The starting design was a 118-residue nanobody that sat against the strands of its target, a GAF domain-containing protein from Bacillaceae. Every structure and binding outcome described here was computed, and none was measured.

Target sequence: MTISTDLASIHILSSVYQSNNISEICLKTVKTLCEKVDYINWAGIYLHENEETRLHASAGDGENMQSQLAFPIKNRNEEIGVLVVKSRQWIVFDVTDVSTLETVAFELGELCT

Starting nanobody: QVQLVESGGGLVQAGGSLRLSCAASRSSARIIDVGWYRQAPGKQRELVADITSEDKISYADSVKGRFTIARDNAKNTAYLQMNSLKPEDTAVYYCNALVRYSSYGFLWGQGTQVTVSS

Predicted structure:
């Protein structure tokens, strides 16, 4: 079943309340985005550790992507990673998508204490 | 300001080879994921090849076996080796990368023209 990005974010944020494991939350986040939002074909969360940025969790198929957005993940003004979403559709992400995904990235950053 | 800069384009005969390079204008701007796209006149831009920070590579079907993407993390540079070039490969080639500078973001280069004559 596909839903709007803002409804998908509600599912993600409710899972935040249900888990203390950041890796589990990251995986659930990317899976929910790809499963619930039909134009999000790939999603990934990169974390910055030991002066390197590495892919921590991902979902979807990354081939033939036409559009993409990146949302920095911050904890206490420190960028600790980035949420990336990609679509096979050209010019598909709108201002509501941006605002909603910024909120998801913000909440992910609050969890990384 | 940070920009991605492509180089290595030009005019080449069919069957020839070119090597494209993509680098950030600032050495402190770290390239994480990088892809090459191309756009021929009157066509939509298409992904040609990409490589992730975990060295996972994918190619468009039209270039498999002829093009090779690579990265050199020490030089903060990505490359596209294009062999067995065909006239239909004529396009402006753009690099696009996830970059970390003061923040994370996707950057596009301004493009480099590749022209393949028969």
């Amino acid at each position: 079943m596909t839903i709007s990005t803002d409804l998908a974010s509600i599912h993600i944020l409710s899972s935040v309340y249900q888990s203390n494991n950041i890796s589990e939350i990251c995986l659930k986040t990317v899976k929910t985005l790809c499963e619930k939002v039909d134009y999000i074909n790939w999603a990934g969360i990169y974390l910055h550790e030991n002066e390197e940025t590495r892919l921590h969790a991902s979902a979807g198929d990354g081939e033939n992507m036409q559009s993409q957005l990146a949302f920095p993940i911050k904890n206490r003004n420190e960028e600790i990673g980035v949420l990336v979403v990609k679509s096979r559709q050209w010019i598909v992400f709108d201002v509501t998508d941006v605002s909603t995904l910024e909120t998801v990235a913000f909440e992910l950053g609050e969890l990384c204490t | 300001q940070v920009q991605l800069v492509e180089s290595g384009g030009g005019l080449v005969q069919a069957g020839g080879s070119l090597r494209l390079s993509c680098a950030a204008s600032r050495s402190s701007a770290r390239i994480i994921d990088v892809g090459w796209y191309r756009q021929a006149p009157g066509k939509q831009r298409e992904l040609v090849a990409d490589i992730t920070s975990e060295d996972k590579i994918s190619y468009a079907d039209s270039v498999k076996g002829r093009f090779t993407i690579a990265r050199d993390n020490a030089k903060n540079t990505a490359y596209l080796q294009m062999n067995s070039l065909k006239p239909e490969d004529t396009a402006v080639y753009y690099c696009n990368a996830l970059v970390r500078y003061s923040s994370y973001g996707f950057l596009w280069g301004q493009g480099t023209q590749v022209t393949v004559s028969s």

Residues are numbered sequentially along each chain, without an antibody numbering scheme. In the binder's CDR1, I32 rested on target Y46 and T53, while D33 lay against Y46 and hydrogen-bonded to it. CDR3 supplied the rest of the interface. Its L98 met target Y46 and V84, R100 leaned on H48, and F106 covered Q68, L69, A70 and V84. Binder N96 and S103 hydrogen-bonded to target Q68 and E79, respectively. Binder Y104 nestled among target T53, P72, E79, G81 and V82, with a hydrogen bond to T53 and a backbone hydrogen bond to E79. All mutations were made in the binder, each time on the best design so far, called the working design.

Candidate 1 changed T to I at position 52, in CDR2, and was predicted to bind more strongly. The threonine had made no lasting contact, whereas isoleucine settled against target W42 and K86. Binder framework residue L47 also gained contact with target N64. The larger, nonpolar side chain probably suited the tryptophan ring and the hydrocarbon stem of the lysine. This became the working design.

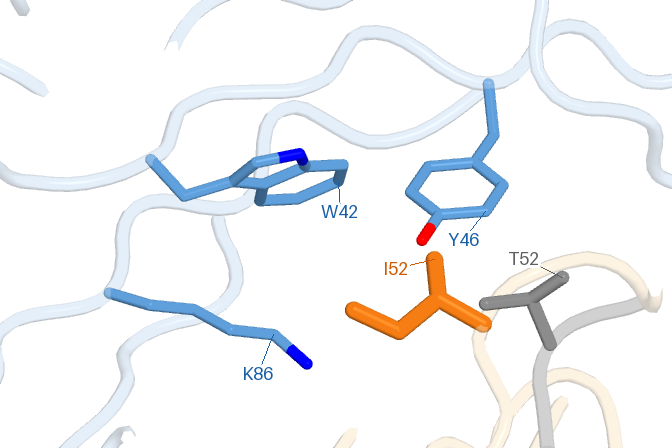
T to I at position 52 beside target W42, Y46 and K86, with the old side chain gray, the new one orange and target residues blue. Throughout, dashed lines are the polar contacts of just the one model drawn; the text goes by what most predictions agree on, which may be fewer bonds.

Grafting I to S at position 32, I to A at 52 and Y to N at 104 onto the working design greatly loosened its predicted grip. Candidate 2 had no reliable placement on the target, so its new contacts were unknown. Each mutation shrank a side chain, plausibly uncovering target Y46, W42 and the patch around V82, but their effects could not be separated.

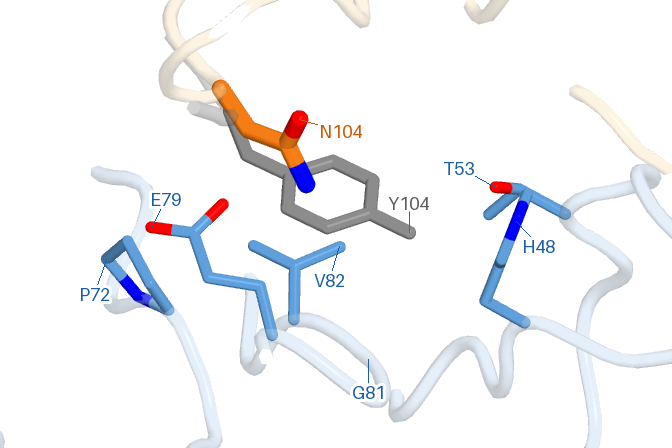
Y to N at position 104, overlaid on the earlier pose, among target T53, P72, E79, G81 and V82.

The read on candidate 3, R to D at position 100 in CDR3, was a large expected loss in affinity. Arginine had lain against target H48, and with aspartate the complex could not be modelled with confidence. A short acid may have lacked the reach to cover the histidine, and its charge may have been unwelcome near target E79.

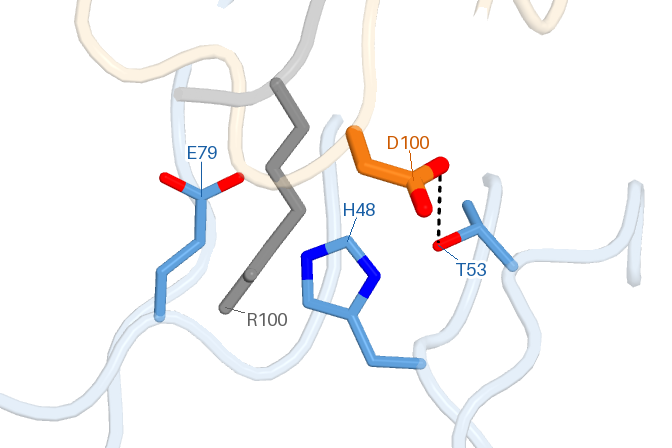
R to D at position 100, with target H48, T53 and E79.

With S to Y at position 53, S to R at 58 and R to T at 100, candidate 4 was predicted to bind far less strongly. In CDR2, S53 had rested on target L55, and S58 had grazed target G62 and E63. No dependable pose emerged. Crowding by the bulky CDR2 replacements was one possible cause, and losing the arginine beside target H48 was another.

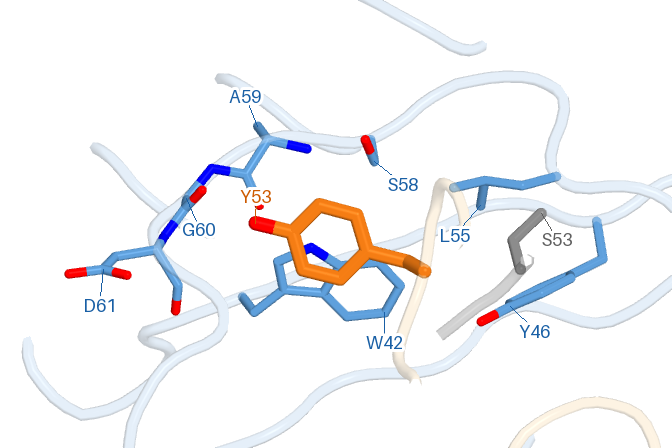
S to Y at position 53, overlaid on the earlier pose, near target W42, Y46 and L55.

Putting F to E at position 106 into the working design, as candidate 5, sharply weakened its modelled hold. This CDR3 phenylalanine had spread across target Q68, L69, A70 and V84. The glutamate variant's placement was uncertain, but burying a charge on that largely nonpolar strand surface would probably have cost favorable interactions with water as well as the ring's packing.

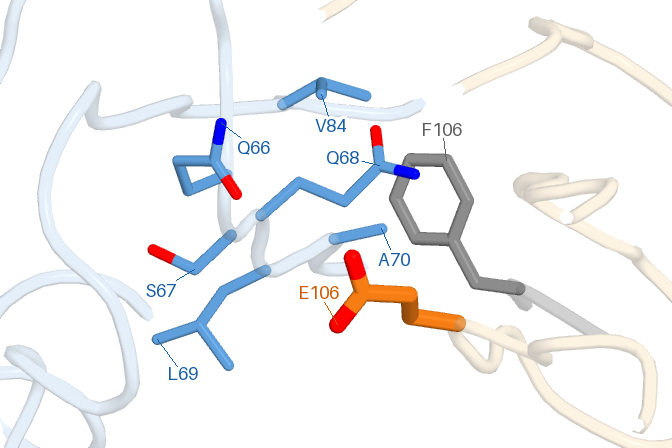
F to E at position 106, with target Q68, L69, A70 and V84.

For candidate 6, N to Q at position 96, S to E at 102 and Y to W at 104, the prediction was a large drop in affinity. Q96 kept the hydrogen bond to target Q68, and E102 only brushed target E79, as the serine had. W104 reached target H48 and still bonded to E79, but gave up the hydrogen bond to T53 and the contact with G81. In CDR1, I32 came off target T53, and D33 stopped packing against target Y46, though it gained a salt bridge to K86. The larger ring may have shifted the binder's seating, but it was not tested alone.

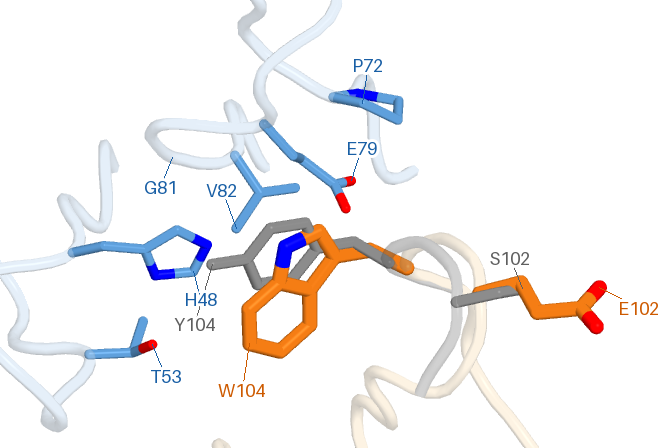
Y to W at position 104 and S to E at 102, with target H48, T53, E79 and G81.

Candidate 7 carried I to S at position 32, S to L at 58 and R to Y at 100, and was expected to bind much less strongly. It could not be placed convincingly. Serine probably could not replace the isoleucine over target Y46 and T53, and a rigid tyrosine may have fitted beside target H48 less well than flexible arginine. The leucine's part, at a position that had only skimmed the target, was unclear.

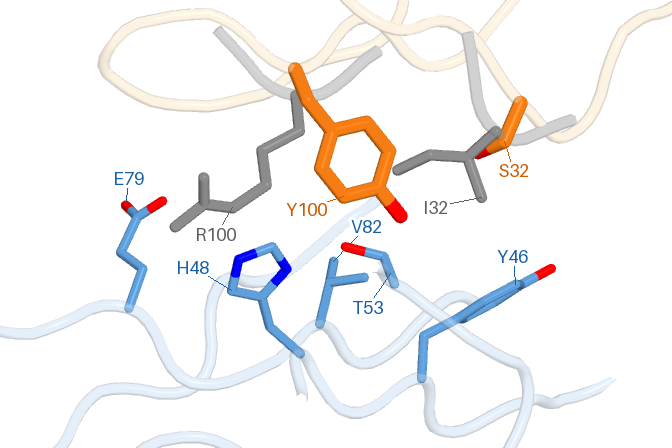
R to Y at position 100 and I to S at 32, overlaid on the earlier pose, with target Y46, H48 and T53.

Grafting on D to E at position 33, S to R at 102 and S to T at 103 improved the predicted grip of candidate 8. E33 preserved the packing and hydrogen bond with target Y46 and added a salt bridge to target K86. R102 remained at the fringe of target E79, and T103 retained the hydrogen bond to it. Glutamate's extra carbon plausibly let it serve Y46 and K86 together, although the gain belonged to the three mutations as a set. All three entered the working design.

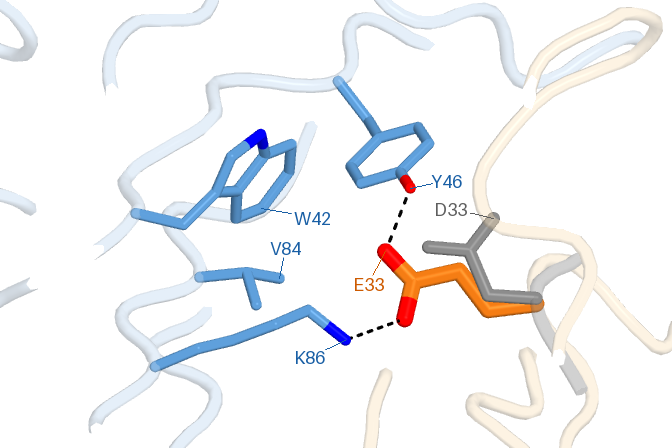
D to E at position 33, with target W42, Y46, V84 and K86.

The read on candidate 9, R to L at position 100, T to S at 103 and Y to F at 104, was a loss in predicted affinity. Leucine only grazed target H48, T53 and E79, where arginine had lain against H48. S103 still bonded to target E79. F104 stayed on target T53, G81 and V82 and also met H48, but had no hydroxyl to bond with T53. Either that missing bond or the thinner contact at position 100 could have explained the loss.

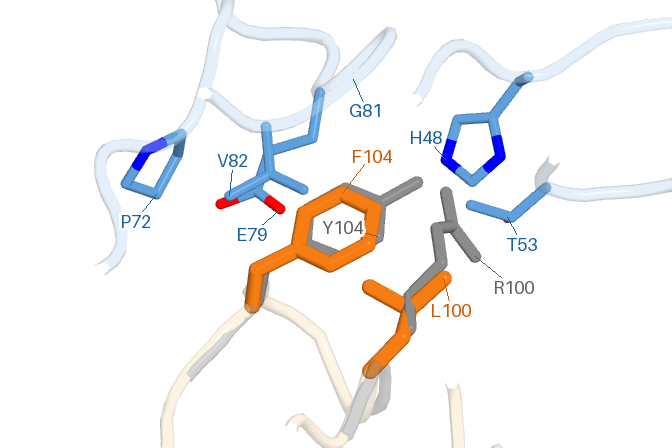
Y to F at position 104 and R to L at 100, with target H48, T53, E79 and V82.

Mutated from L to I at position 98 and from Y to R at 104, candidate 10 was computed to bind far less strongly. Its binding geometry was unresolved. Arginine was probably a poor substitute for a flat ring over target G81 and V82. Isoleucine, which branches closer to the backbone than leucine, may also have fitted differently against target Y46.

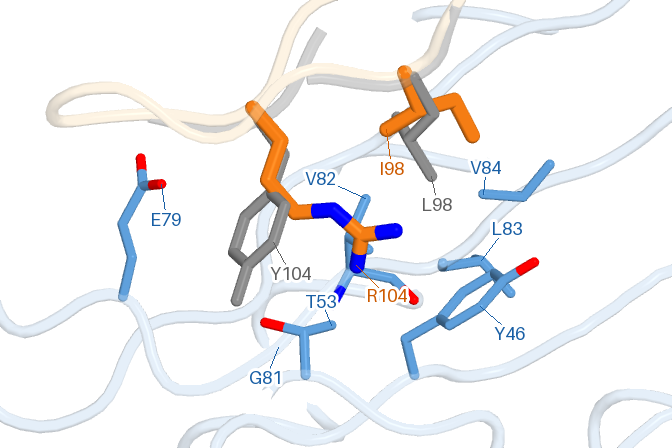
Y to R at position 104 and L to I at 98, overlaid on the earlier pose, with target Y46, T53, G81 and V82.

Adding R to N at position 100, Y to L at 104 and F to M at 106 left candidate 11 with a much looser modelled grip. The original side chains had covered a broad stretch of the target's strands, including H48, T53, V82, A70 and V84. Without a trustworthy pose the cause could only be inferred, but leucine and methionine, though hydrophobic, lack the flat faces of the rings they replaced.

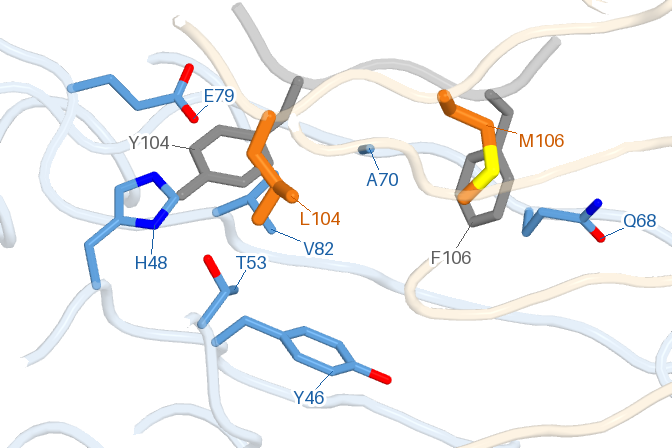
Y to L at position 104 and F to M at 106, with target T53, Q68, A70 and V82.

For candidate 12, I to Q at position 52 and L to P at 98, the forecast was a large loss in affinity. I52 had pressed on target W42 and made a backbone hydrogen bond to target Y46, which L98 also touched. No clear docking arrangement was found. Proline may have distorted the base of CDR3, while glutamine brought a polar tip to a site that had suited a nonpolar one.

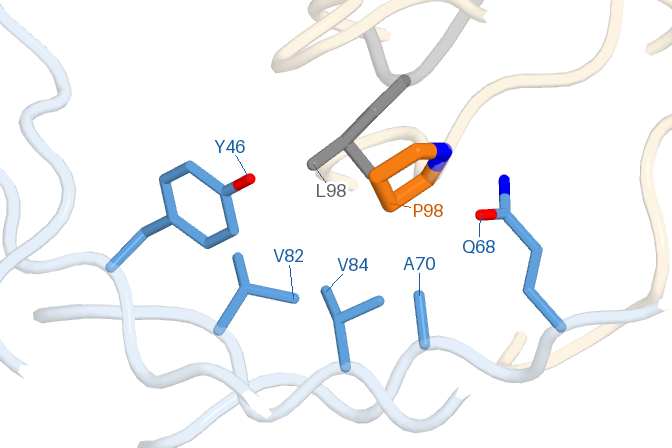
L to P at position 98, with target Y46, Q68, A70, V82 and V84.

With S to D at position 53, L to T at 98 and T to A at 103, candidate 13 was predicted to bind far more weakly. Its position on the target was too uncertain to read contacts from. Any of the mutations could have contributed: aspartate put a charge where serine had met target L55, threonine offered less surface to target Y46, and alanine had no hydroxyl for target E79.

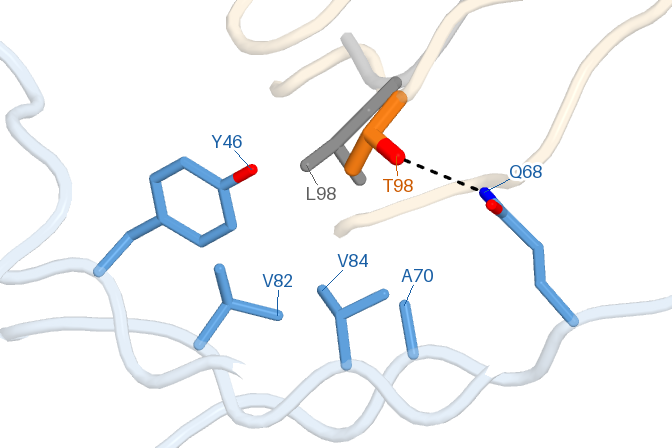
L to T at position 98, near target Y46, Q68, A70, V82 and V84.

Grafting K to M at position 56 and S to N at 58 onto the working design tightened the predicted grip of candidate 14. The lysine had only brushed the target's S58, and methionine was similarly light on target W42 and G62. Asparagine turned a glancing contact into a hydrogen bond with the backbone of target G62 and packing against E63. An amide suits exposed loop backbone, making N58 the likelier contributor, though neither mutation was tested alone. Both were carried forward.

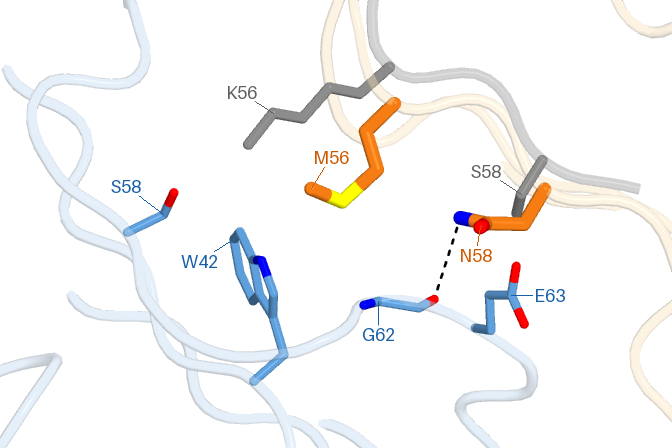
S to N at position 58 and K to M at 56, with target W42, S58, G62 and E63.

The read on candidate 15, I back to T at position 52, was an expected loss in affinity. Isoleucine had been lying against target W42, G62 and K86, with a backbone hydrogen bond to Y46, whereas threonine merely skimmed Y46. Elsewhere, binder E54 picked up target L55 and binder Y104 lost target P72. The reversal agreed with candidate 1 in suggesting that this site rewarded nonpolar bulk.

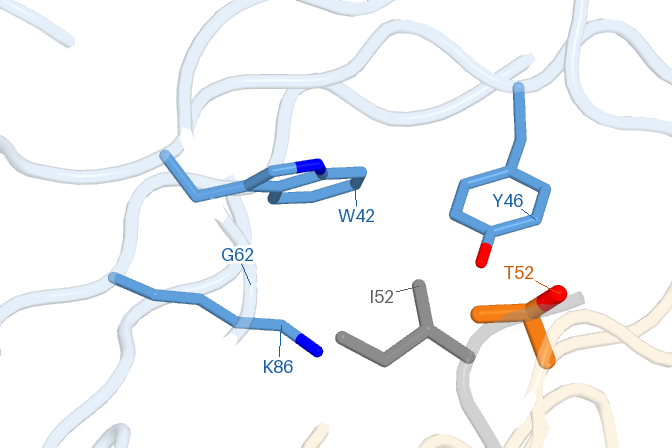
I to T at position 52, with target W42, Y46, G62 and K86.

Candidate 16 combined E to D at position 33 with Y to F at 104 and was predicted to bind less strongly. Aspartate kept the hydrogen bond to target Y46 and the salt bridge to K86, but no longer packed against Y46. Phenylalanine stayed on the same patch, gaining a backbone hydrogen bond to target E79 while losing the bond to T53 and the contact with P72. Binder N58 also came away from target E63. The salt bridge thus did not require glutamate, and the loss more likely reflected reduced packing, the missing hydroxyl, or both.

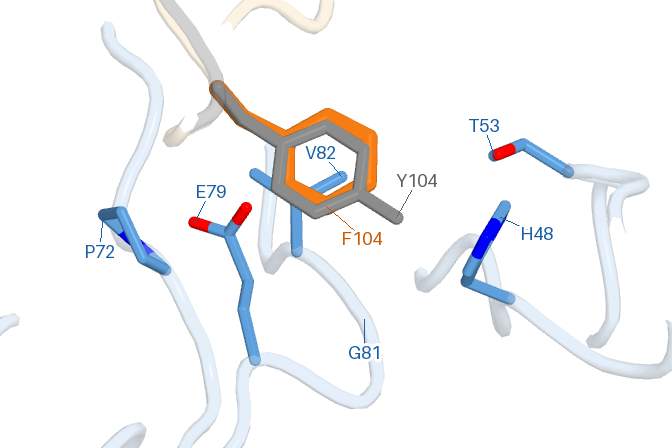
Y to F at position 104, with target T53, P72, E79, G81 and V82.

Introducing I to Q at position 32, L to M at 98 and T to N at 103 greatly weakened the computed hold of candidate 17. No credible pose was obtained. I32 and L98 had both rested on target Y46, and their more flexible replacements, one of them polar, may have supported that ring poorly. Asparagine might also have missed the hydrogen bond that threonine made to target E79.

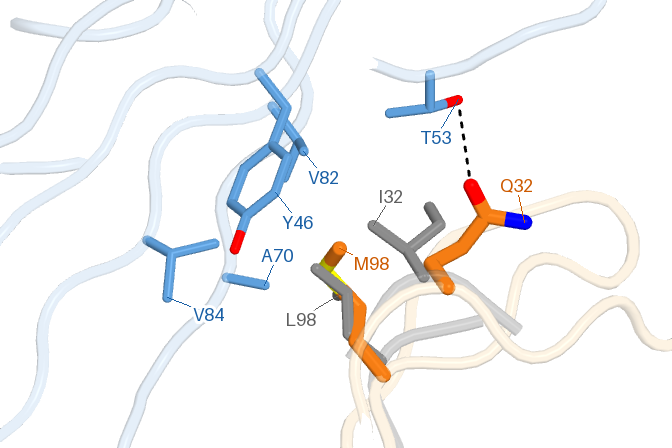
L to M at position 98 and I to Q at 32, with target Y46, T53, A70, V82 and V84.

The best design overall was candidate 14, which had a confidently modelled interface and was predicted to bind far more strongly than the start. It carried D to E at position 33, T to I at 52, K to M at 56, S to N at 58, S to R at 102 and S to T at 103. Its framework also took part, with Y37 hydrogen-bonded to the backbone of target M65, Q44 against target W90 and L47 against target N64.

Final nanobody: QVQLVESGGGLVQAGGSLRLSCAASRSSARIIEVGWYRQAPGKQRELVADIISEDMINYADSVKGRFTIARDNAKNTAYLQMNSLKPEDTAVYYCNALVRYRTYGFLWGQGTQVTVSS

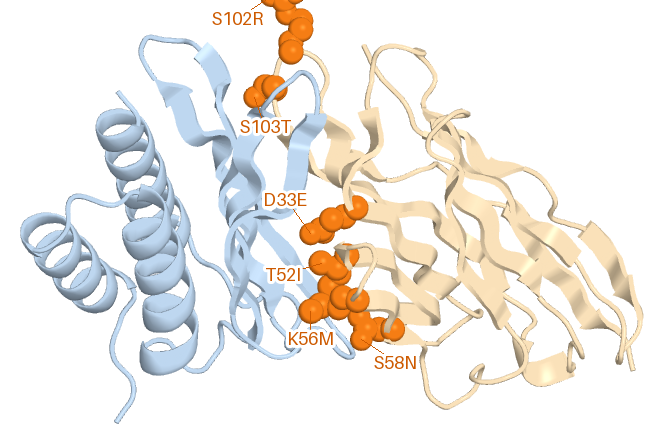
The whole final complex, with the target pale blue, the binder pale orange and side chains that differ from the start as orange spheres.

Against this target, the predictions favored a CDR3 that laid aromatic rings on the strands: tyrosine at 104, covering target G81 and V82 while bonding to T53, and phenylalanine at 106, over target A70 and V84. They also favored a long arginine at 100 beside target H48. Around target Y46, the preferred binder residues were isoleucine at 32, leucine at 98 and a glutamate at 33 that also reached target K86. In CDR2, isoleucine at 52 against target W42 was the best-supported gain, and asparagine at 58 was a plausible one. An amide at 96 and a small hydroxyl residue at 103 supplied hydrogen bonds to target Q68 and E79, while positions 56 and 102 stayed peripheral.

The clearest things to avoid, each shown by a single mutation, were aspartate at 100, glutamate at 106 and threonine at 52. The predictions also went against every candidate that replaced binder I32, S53, L98 or Y104, although those positions were only ever changed alongside others.